Target, an archaeal mannose-6-phosphate isomerase type II C-terminal domain-containing protein (possibly a single domain of it): MSENIHKIWGERRRILLNDKVEIDLLYLKKNCFCSTHTHKFKENKFIVILGKIIIDTEFDSIMLTKNNSWIVSPPLKHRFYAIEDSVMIECASVRKGNIDENDICREKQGGRMIKGKEYTLEQLREKGMLGL

Starting antibody Fv: VH: DVQLQESGPSLVKPSQTLSLTCSVTGDSVDKNGFSWIRKFPGNRLEYMGYVNKYGVANYNPSLKSRISITRDTSKNQYYLDLNSVTTEDTATYYCANSDGEYWGQGTLVTVSA VL: DIVLTQSPATLSVTPGNSVSLSCRASQSVGIALHWYQQKSHESPRLLIKAASKRESGIPSRFSGSGSGTDFTLSINSVETEDFGMYFCQQETYDYTTFGGGTKLEIK

Predicted complex (target, then binder):
């Protein structure tokens, strides 16, 4: 079972995957954010272990600190943004069918916030800032 | 068009807190990031910090122990508080948007007994 | 702790001549390097973004080049309105820094 996946915002480590549940441990870098995305079937619960996270949805921005959790139900568009280096658990489940790792539709790339301005992965690459 | 305007005292005594306001029009402090920069006598610029669209601030490490940048979204303003000032904090203070395209006209703050 | 070193500190030039201003970073900043002009009694004015991209309304006599650690602002055929201070600024991660500046003055 894999596996560590490196992202612009940090690292995702798979803890559990079966037909109904996907559990991942997320290591998030300060000022980084994931893609804005939605799921057709997965419902996600985010549980903060360490640090401080904002969950942006279409309607609201929700701040989570240690031991806080929040549920995002499909098809609500959302992303997470790390105010500081953070660790959280993402628990995904489905009521019908099976967990599908391809159950994700991305609208905008993830990236970093620099001086209060958001830069996508592509913008950071264009500016030679990915390794920084 | 975006306009930024600094306001606050022009004279502050040593050991006190310097407090400045930046009023923003044509843009929103809850949608974009905004910064404080200062220019010392002798023409040296120093980036002091910013506040982002979530109200989260980040500071120049050399100032981190005594600087605070906050905002009030209902007034569309953001603020600088600099604690325990000395004469070395005498400077012209500017507010600016994060892109550096729009700057206030600057306000001279003198720290003197 | 990225230090930007600008040279020369002062540059005297006769209008009509061309000049180059140097900015050197203590470590790579990619192309996240910007140039500002500041004339007496004015706020800084952004000239060049991302090492080489001239801002709207900036005359074509201004150009920027470089990447990594070595950057240059060039002014072809300096005009009297160009005299003043020039600053480079790097933009990485959590905070930014400015160079010490170059004063461009009439010879």
């Amino acid at each position: 079972m894999s596996e560590n996946i490196h992202k612009i915002w940090g690292e995702r480590r798979r803890i559990l995957l079966n037909d109904k549940v996907e559990i991942d441990l997320l290591y998030l870098k300060k000022n980084c954010f994931c893609s804005t995305h939605t799921h057709k079937f997965k419902e996600n619960k985010f549980i903060v272990i360490l640090g401080k996270i904002i969950i942006d949805t279409e309607f609201d921005s929700i701040m989570l600190t240690k031991n806080n959790s929040w549920i995002v139900s499909p098809p609500l568009k959302h992303r997470f943004y790390a105010i500081e280096d953070s660790v959280m658990i993402e628990c995904a489940s489905v009521r019908k069918g099976n967990i599908d790792e391809n159950d994700i539709c991305r609208e905008k790339q993830g990236g970093r916030m620099i001086k209060g301005k958001e830069y996508t992965l592509e913008q950071l690459r264009e500016k030679g800032m990915l390794g920084l | 068009d975006v306009q930024l305007q600094e306001s606050g005292p022009s004279l502050v005594k040593p050991s006190q807190t310097l407090s400045l306001t930046c009023s923003v029009t044509g843009d929103s402090v809850d949608k974009n990031g905004f910064s404080w920069i200062r220019k010392f006598p002798g023409n040296r610029l120093e980036y002091m910090g910013y506040v982002n669209k979530y109200g989260v601030a980040n500071y120049n490490p050399s100032l981190k122990s005594r600087i605070s940048i906050t905002r009030d979204t209902s007034k569309n303003q953001y603020y600088l508080d600099l604690n325990s000032v000395t004469t070395e904090d005498t400077a012209t203070y500017y507010c600016a948007n994060s892109d550096g395209e729009y700057w206030g006209q600057g306000t001279l703050v003198t720290v003197s007994a | 702790d990225i230090v930007l070193t600008q040279s020369p500190a002062t540059l005297s030039v006769t209008p009509g001549n061309s000049v180059s201003l140097s900015c050197r970073a203590s470590q790579s900043v990619g192309i996240a390097l910007h140039w500002y002009q500041q004339k007496s009694h004015e706020s800084p004015r952004l000239l060049i973004k991302a090492a080489s991209k001239r801002e709207s309304g900036i005359p074509s006599r201004f150009s920027g080049s470089g990447s990594g650690t070595d950057f240059t602002l060039s002014i072809n055929s300096v005009e009297t309105e160009d005299f003043g201070m020039y600053f480079c600024q790097q933009e990485t991660y959590d905070y930014t820094t400015f160079g010490g500046g170059t004063k461009l003055e009439i010879k």

The site centers on target I114 to K117. Heavy-chain (HC) Y47, Y50 and S98 and light-chain (LC) E91 and T96 surround target K115. HC Y54 reaches a neighboring strand surface, while the LC loops meet target K127, M129 and L132. Each chain is numbered sequentially. All structures and binding effects here are computed, and none is measured.

HC D99P is predicted to diminish binding sharply. The aspartate, in CDR-H3, lies against target K117 and forms a salt bridge with it. Proline removes the charge and constrains the backbone, either of which may explain why no reliable complex emerges in this background.

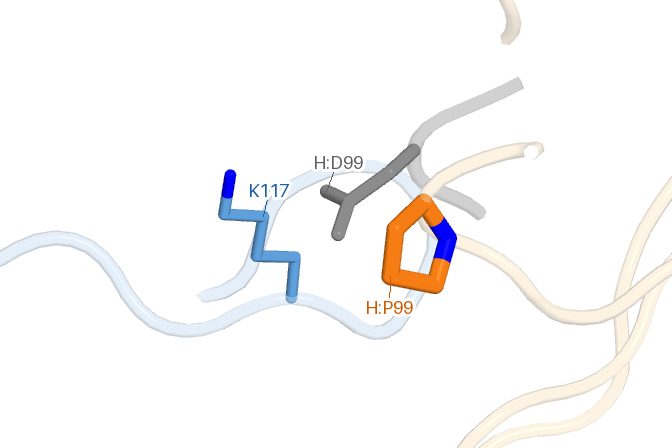
HC D99P beside target K117, with the old side chain gray, the new one orange and target residues blue. Here and below, any dashes link polar atoms that lie close in one sampled model; the text follows the consensus of the predictions, so the two can differ.

HC D99N, also made in the starting design, greatly diminishes predicted binding. Asparagine is similar in shape but neutral, and the Fv again finds no dependable placement. This suggests that the starting design relies on charge pairing with target K117.

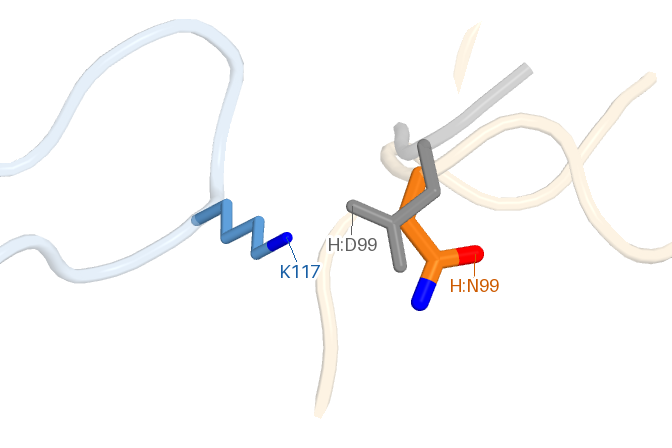
HC D99N beside target K117.

Combining HC G33N with LC G30H/D94W is predicted to diminish binding severely. The original residues only graze the target: HC G33 at G116, LC G30 at K127 and G128, and LC D94 at N31. The larger replacements might crowd the interface, but their contacts are uncertain and none can be singled out.

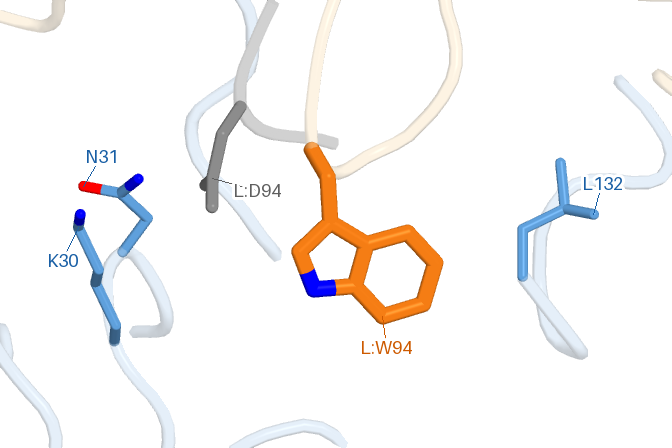
LC D94W overlaid on the earlier pose, with target K30, N31 and L132.

With LC Y93E, predicted binding is about unchanged, and the starting sequence remains the working design. The CDR-L3 tyrosine rests on target R112 and L132 and hydrogen-bonds to the latter's backbone, whereas glutamate merely brushes target I114. Elsewhere, HC Y54 gains contact with target S61 and HC N52 loses its hydrogen bond to target Y81. The tyrosine thus appears dispensable.

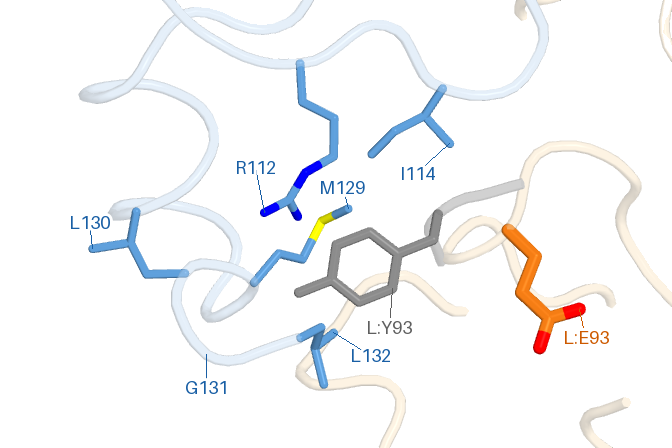
LC Y93E with target R112, I114, M129 and L132.

HC G33A is predicted to boost binding and enters the working design. The added CDR-H1 methyl group turns a glancing contact with target G116 into packing, plausibly filling space beside a residue that has no side chain. HC Y54 also reaches target S61 and LC Y93 hydrogen-bonds to target R112, while HC N52 loses contact with target M113.

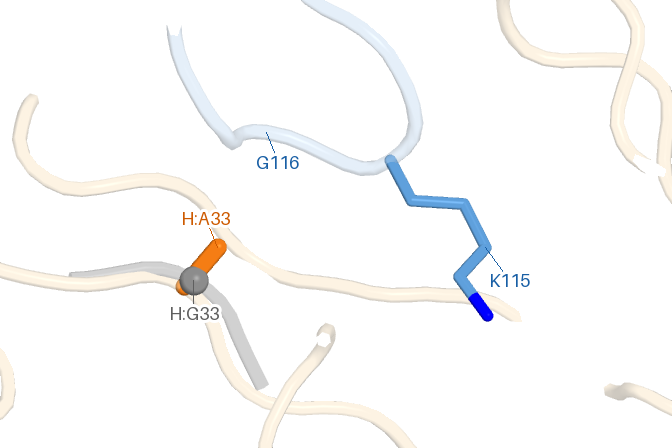
HC G33A with target K115 and G116.

The candidate carrying HC Y50K/Y54M and LC I31P is expected to diminish binding greatly. In the working design, HC Y50 covers target K115 and G116, and LC I31 leans on target K127. HC Y54 lies across target I54, D56, S61, Y81 and M113, hydrogen-bonding to D56 and R79. Methionine lacks the ring and hydroxyl suited to that mixed surface, although the unreliable complex leaves the responsible substitution unknown.

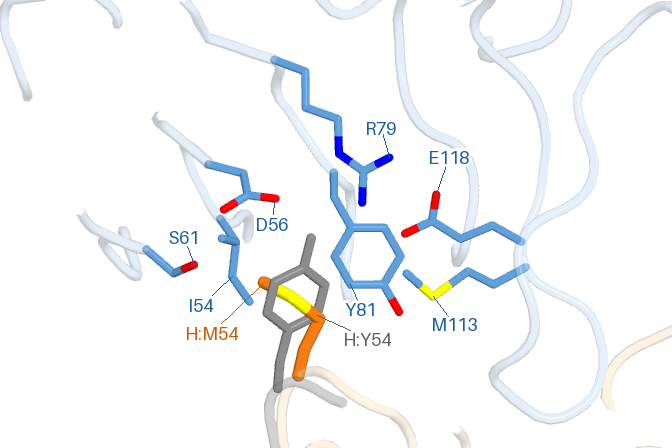
HC Y54M overlaid on the earlier pose, with target I54, D56, R79, Y81 and M113.

Predicted binding is strongly diminished by HC Y54H/D99G with LC Q89R. The HC substitutions shorten the aromatic side chain and remove the charge partner of target K117. LC Q89 only skims target K115, and arginine there could repel the lysine, but the bound arrangement is too uncertain to confirm this.

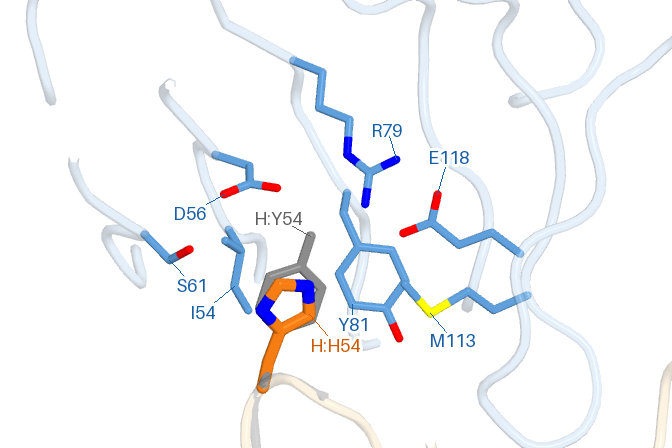
HC Y54H overlaid on the earlier pose, with target D56, R79 and Y81.

HC D99P together with LC V29S/Y93R leaves predicted binding about the same and is not adopted. Proline still rests on target K117, without a salt bridge, and serine gives up a faint contact with target L132. Arginine lies against target R112 and hydrogen-bonds to the target L132 backbone, despite the nearby positive charges of target K29 and R112. The contacts do not explain why proline is tolerated here; the background differs by HC G33A as well as both LC substitutions.

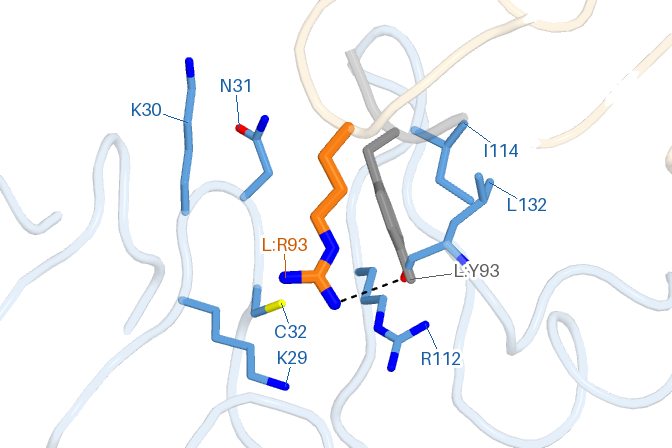
LC Y93R with target K29, R112, I114 and L132.

On its own, HC Y50K is predicted to diminish binding steeply. The CDR-H2 ring that covers target K115 and G116 gives way to a flexible cation, and no credible complex results. Lost packing and repulsion from the target's lysines are both plausible causes.

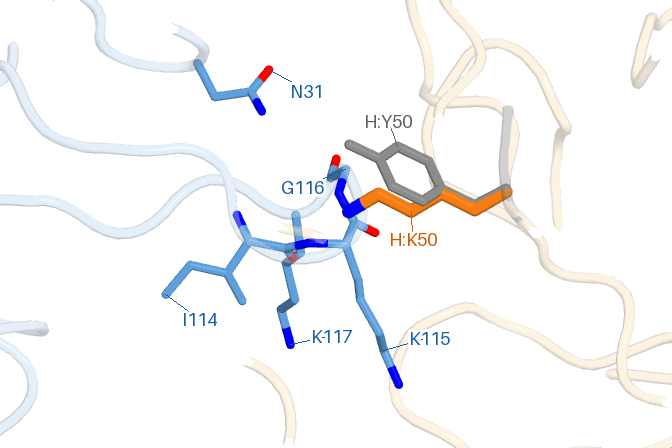
HC Y50K overlaid on the earlier pose, with target K115, G116 and K117.

LC I31L/A32G/Y93F boosts predicted binding, and all three substitutions are carried forward. Leucine maintains packing with target K127 and restores a backbone-to-backbone hydrogen bond seen in the starting design. Glycine, like alanine, scarcely reaches target M129. Phenylalanine stays on target L132 but loses the tyrosine's contacts with target R112 and I114, while LC T92 gains packing with target M129. The LC loops may sit better as a whole, though individual contributions are unresolved.

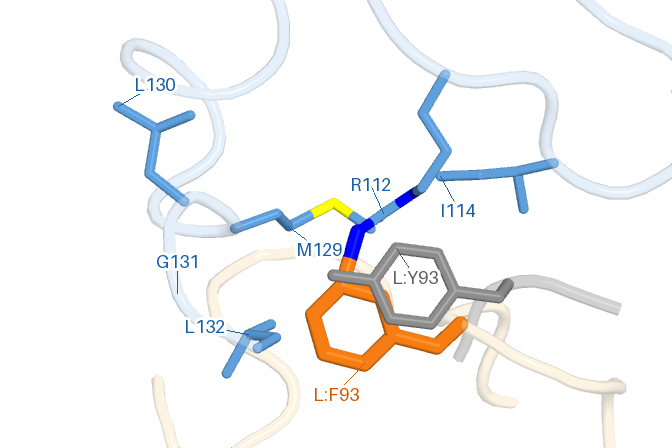
LC Y93F with target R112, I114, M129 and L132.

Adding HC A57S/N58D and LC G30A is predicted to boost binding, giving a new working design. At HC position 58, a hydrogen bond to target K30 becomes a salt bridge. LC A30 fits against target G128, M129 and L132, where glycine offers little contact, and HC S57, like its predecessor, has no consistent target partner. HC N52 also gains contact with target G116, and LC F93 with target I114 and L124. Both charge pairing and closer packing may contribute.

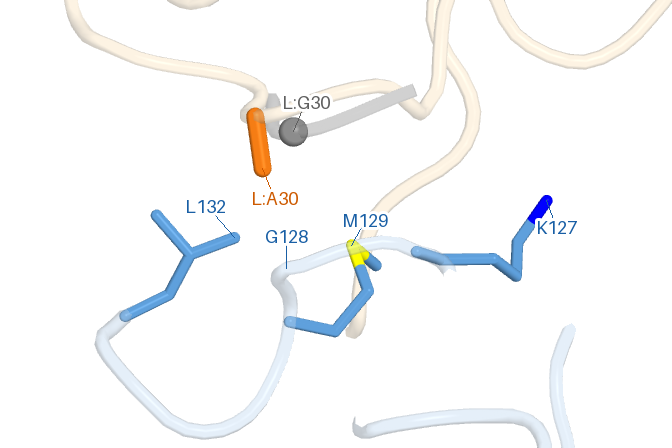
LC G30A with target K127, G128, M129 and L132.

For HC A33Q with LC S28W/L31Y, computed binding is greatly diminished. HC A33 abuts target G116, LC S28 grazes target L132, and LC L31 holds target K127. The enlarged side chains cannot be placed reliably. Glutamine, like the earlier asparagine, may be too big for HC position 33, although neither is tested alone.

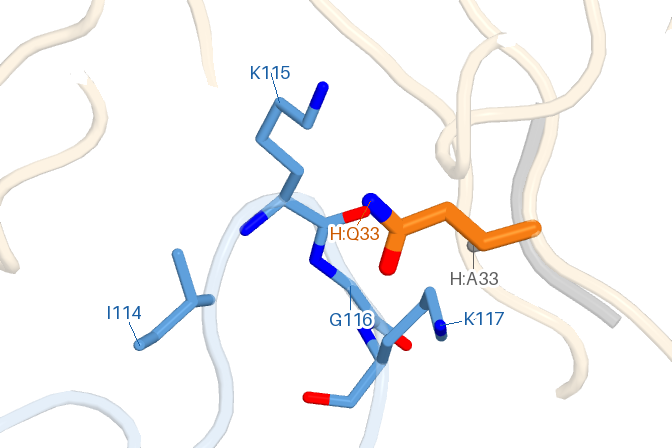
HC A33Q overlaid on the earlier pose, with target I114 to K117.

HC Y50N/Y54L/D99Q is predicted to diminish binding heavily. It removes the ring over target K115, the hydroxyl serving target D56 and R79, and the charge facing target K117. No trustworthy complex remains, probably because several anchors go at once.

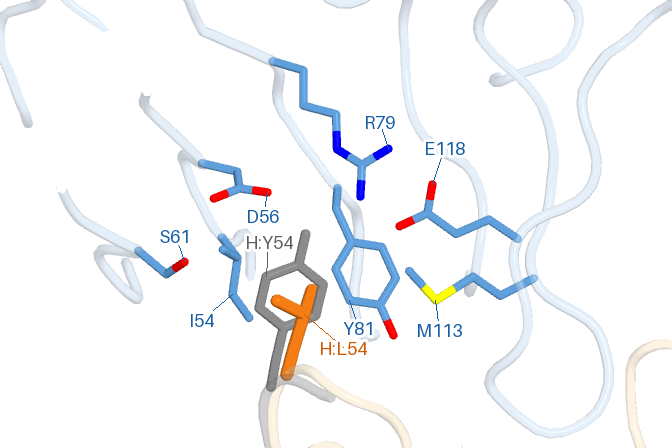
HC Y54L overlaid on the earlier pose, with target D56, R79, Y81 and M113.

The single substitution HC D58L sharply diminishes predicted binding. Leucine forfeits the salt bridge to target K30 and makes no lasting contact in its place, and LC F93 loses target L124. Since asparagine and aspartate both engage that lysine, this position appears to need a polar partner for it.

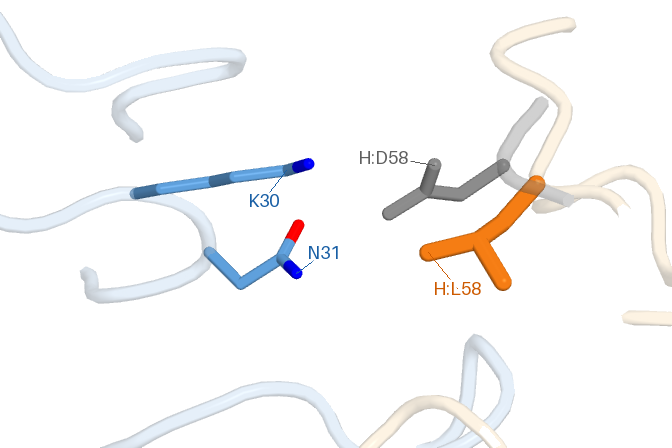
HC D58L with target K30 and N31.

HC S98Y plus LC L31G/F93Y is expected to diminish binding by a wide margin. At HC position 98, tyrosine keeps contact with target K117 but loses the serine's packing and hydrogen bonds with target K115, perhaps because it cannot approach as closely. Glycine all but releases target K127. LC Y93 rests on target L132 instead of R112, I114, L124 and M129, and HC N52 loses its hydrogen bond to target Y81. Any of these losses could matter.

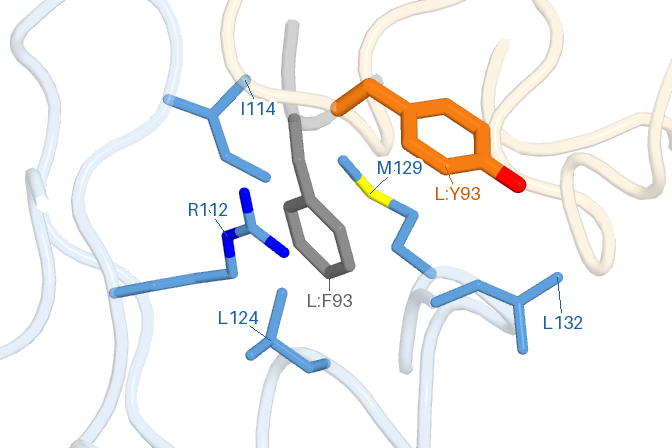
LC F93Y with target R112, I114, L124, M129 and L132.

When HC Y50R/Y54H is joined by LC T92I, predicted binding is severely diminished. Arginine brings positive charge to the position facing target K115, histidine may fall short of target D56 and R79, and isoleucine replaces the threonine against target M129. The new contacts are uncertain, but the outcome matches every other candidate that replaces either tyrosine.

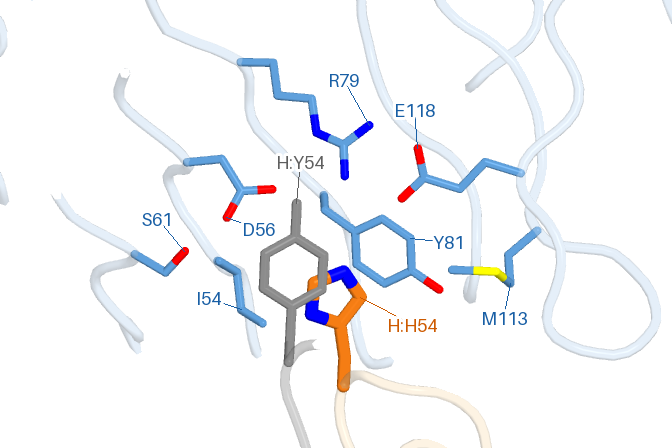
HC Y54H with target I54, D56, R79 and Y81.

HC K53R has little effect on predicted binding and is not retained. Arginine preserves the salt bridge to target E118 and adds one to target D56. It also remains near the positive target R79, which may limit the benefit.

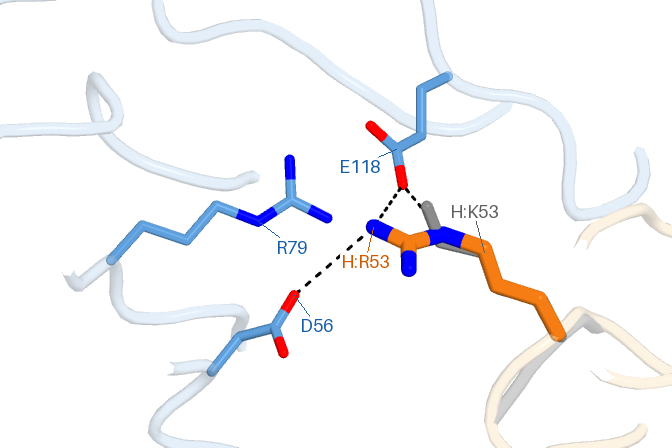
HC K53R with target D56, R79 and E118.

The best design carries HC G33A/A57S/N58D and LC G30A/I31L/A32G/Y93F, which together are predicted to boost binding greatly over the start.

Final Fv: VH: DVQLQESGPSLVKPSQTLSLTCSVTGDSVDKNAFSWIRKFPGNRLEYMGYVNKYGVSDYNPSLKSRISITRDTSKNQYYLDLNSVTTEDTATYYCANSDGEYWGQGTLVTVSA VL: DIVLTQSPATLSVTPGNSVSLSCRASQSVALGLHWYQQKSHESPRLLIKAASKRESGIPSRFSGSGSGTDFTLSINSVETEDFGMYFCQQETFDYTTFGGGTKLEIK

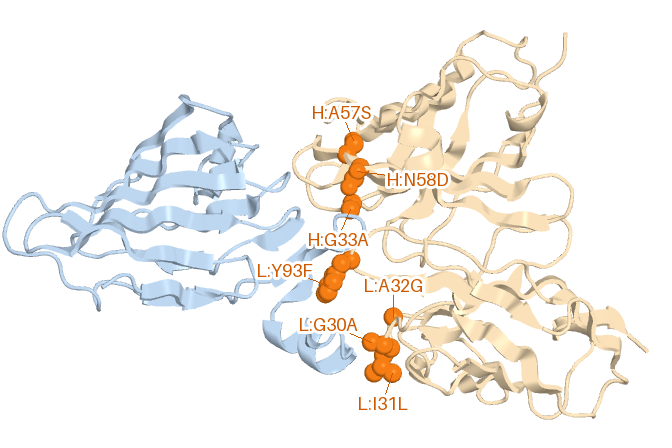
The final complex, with the target pale blue, the binder pale orange and side chains that differ from the start as orange spheres.

The predictions favor a binder that meets this target's lysines with acidic side chains: HC D58 for K30, HC D99 for K117 and LC E91 for K115. The last is never varied, and the loss of HC D99 is tolerated in one combination. They also favor tyrosine at HC position 50, over target K115 and G116, and at HC position 54, on the mixed polar and hydrophobic strand surface, although the latter is only replaced alongside other residues.

Small side chains appear to suit the close approaches, namely HC A33, HC S98 and LC A30, with only HC A33 tested in isolation. Hydrophobic LC L31 and F93 cover the region around target L124, K127 and M129, though LC position 93 also accepts charged residues in earlier backgrounds. The predictions argue against positive charge at HC position 50 and leucine at HC position 58 and, on the evidence of combined substitutions, against bulk at HC positions 33 and 98 or the loss of HC Y54.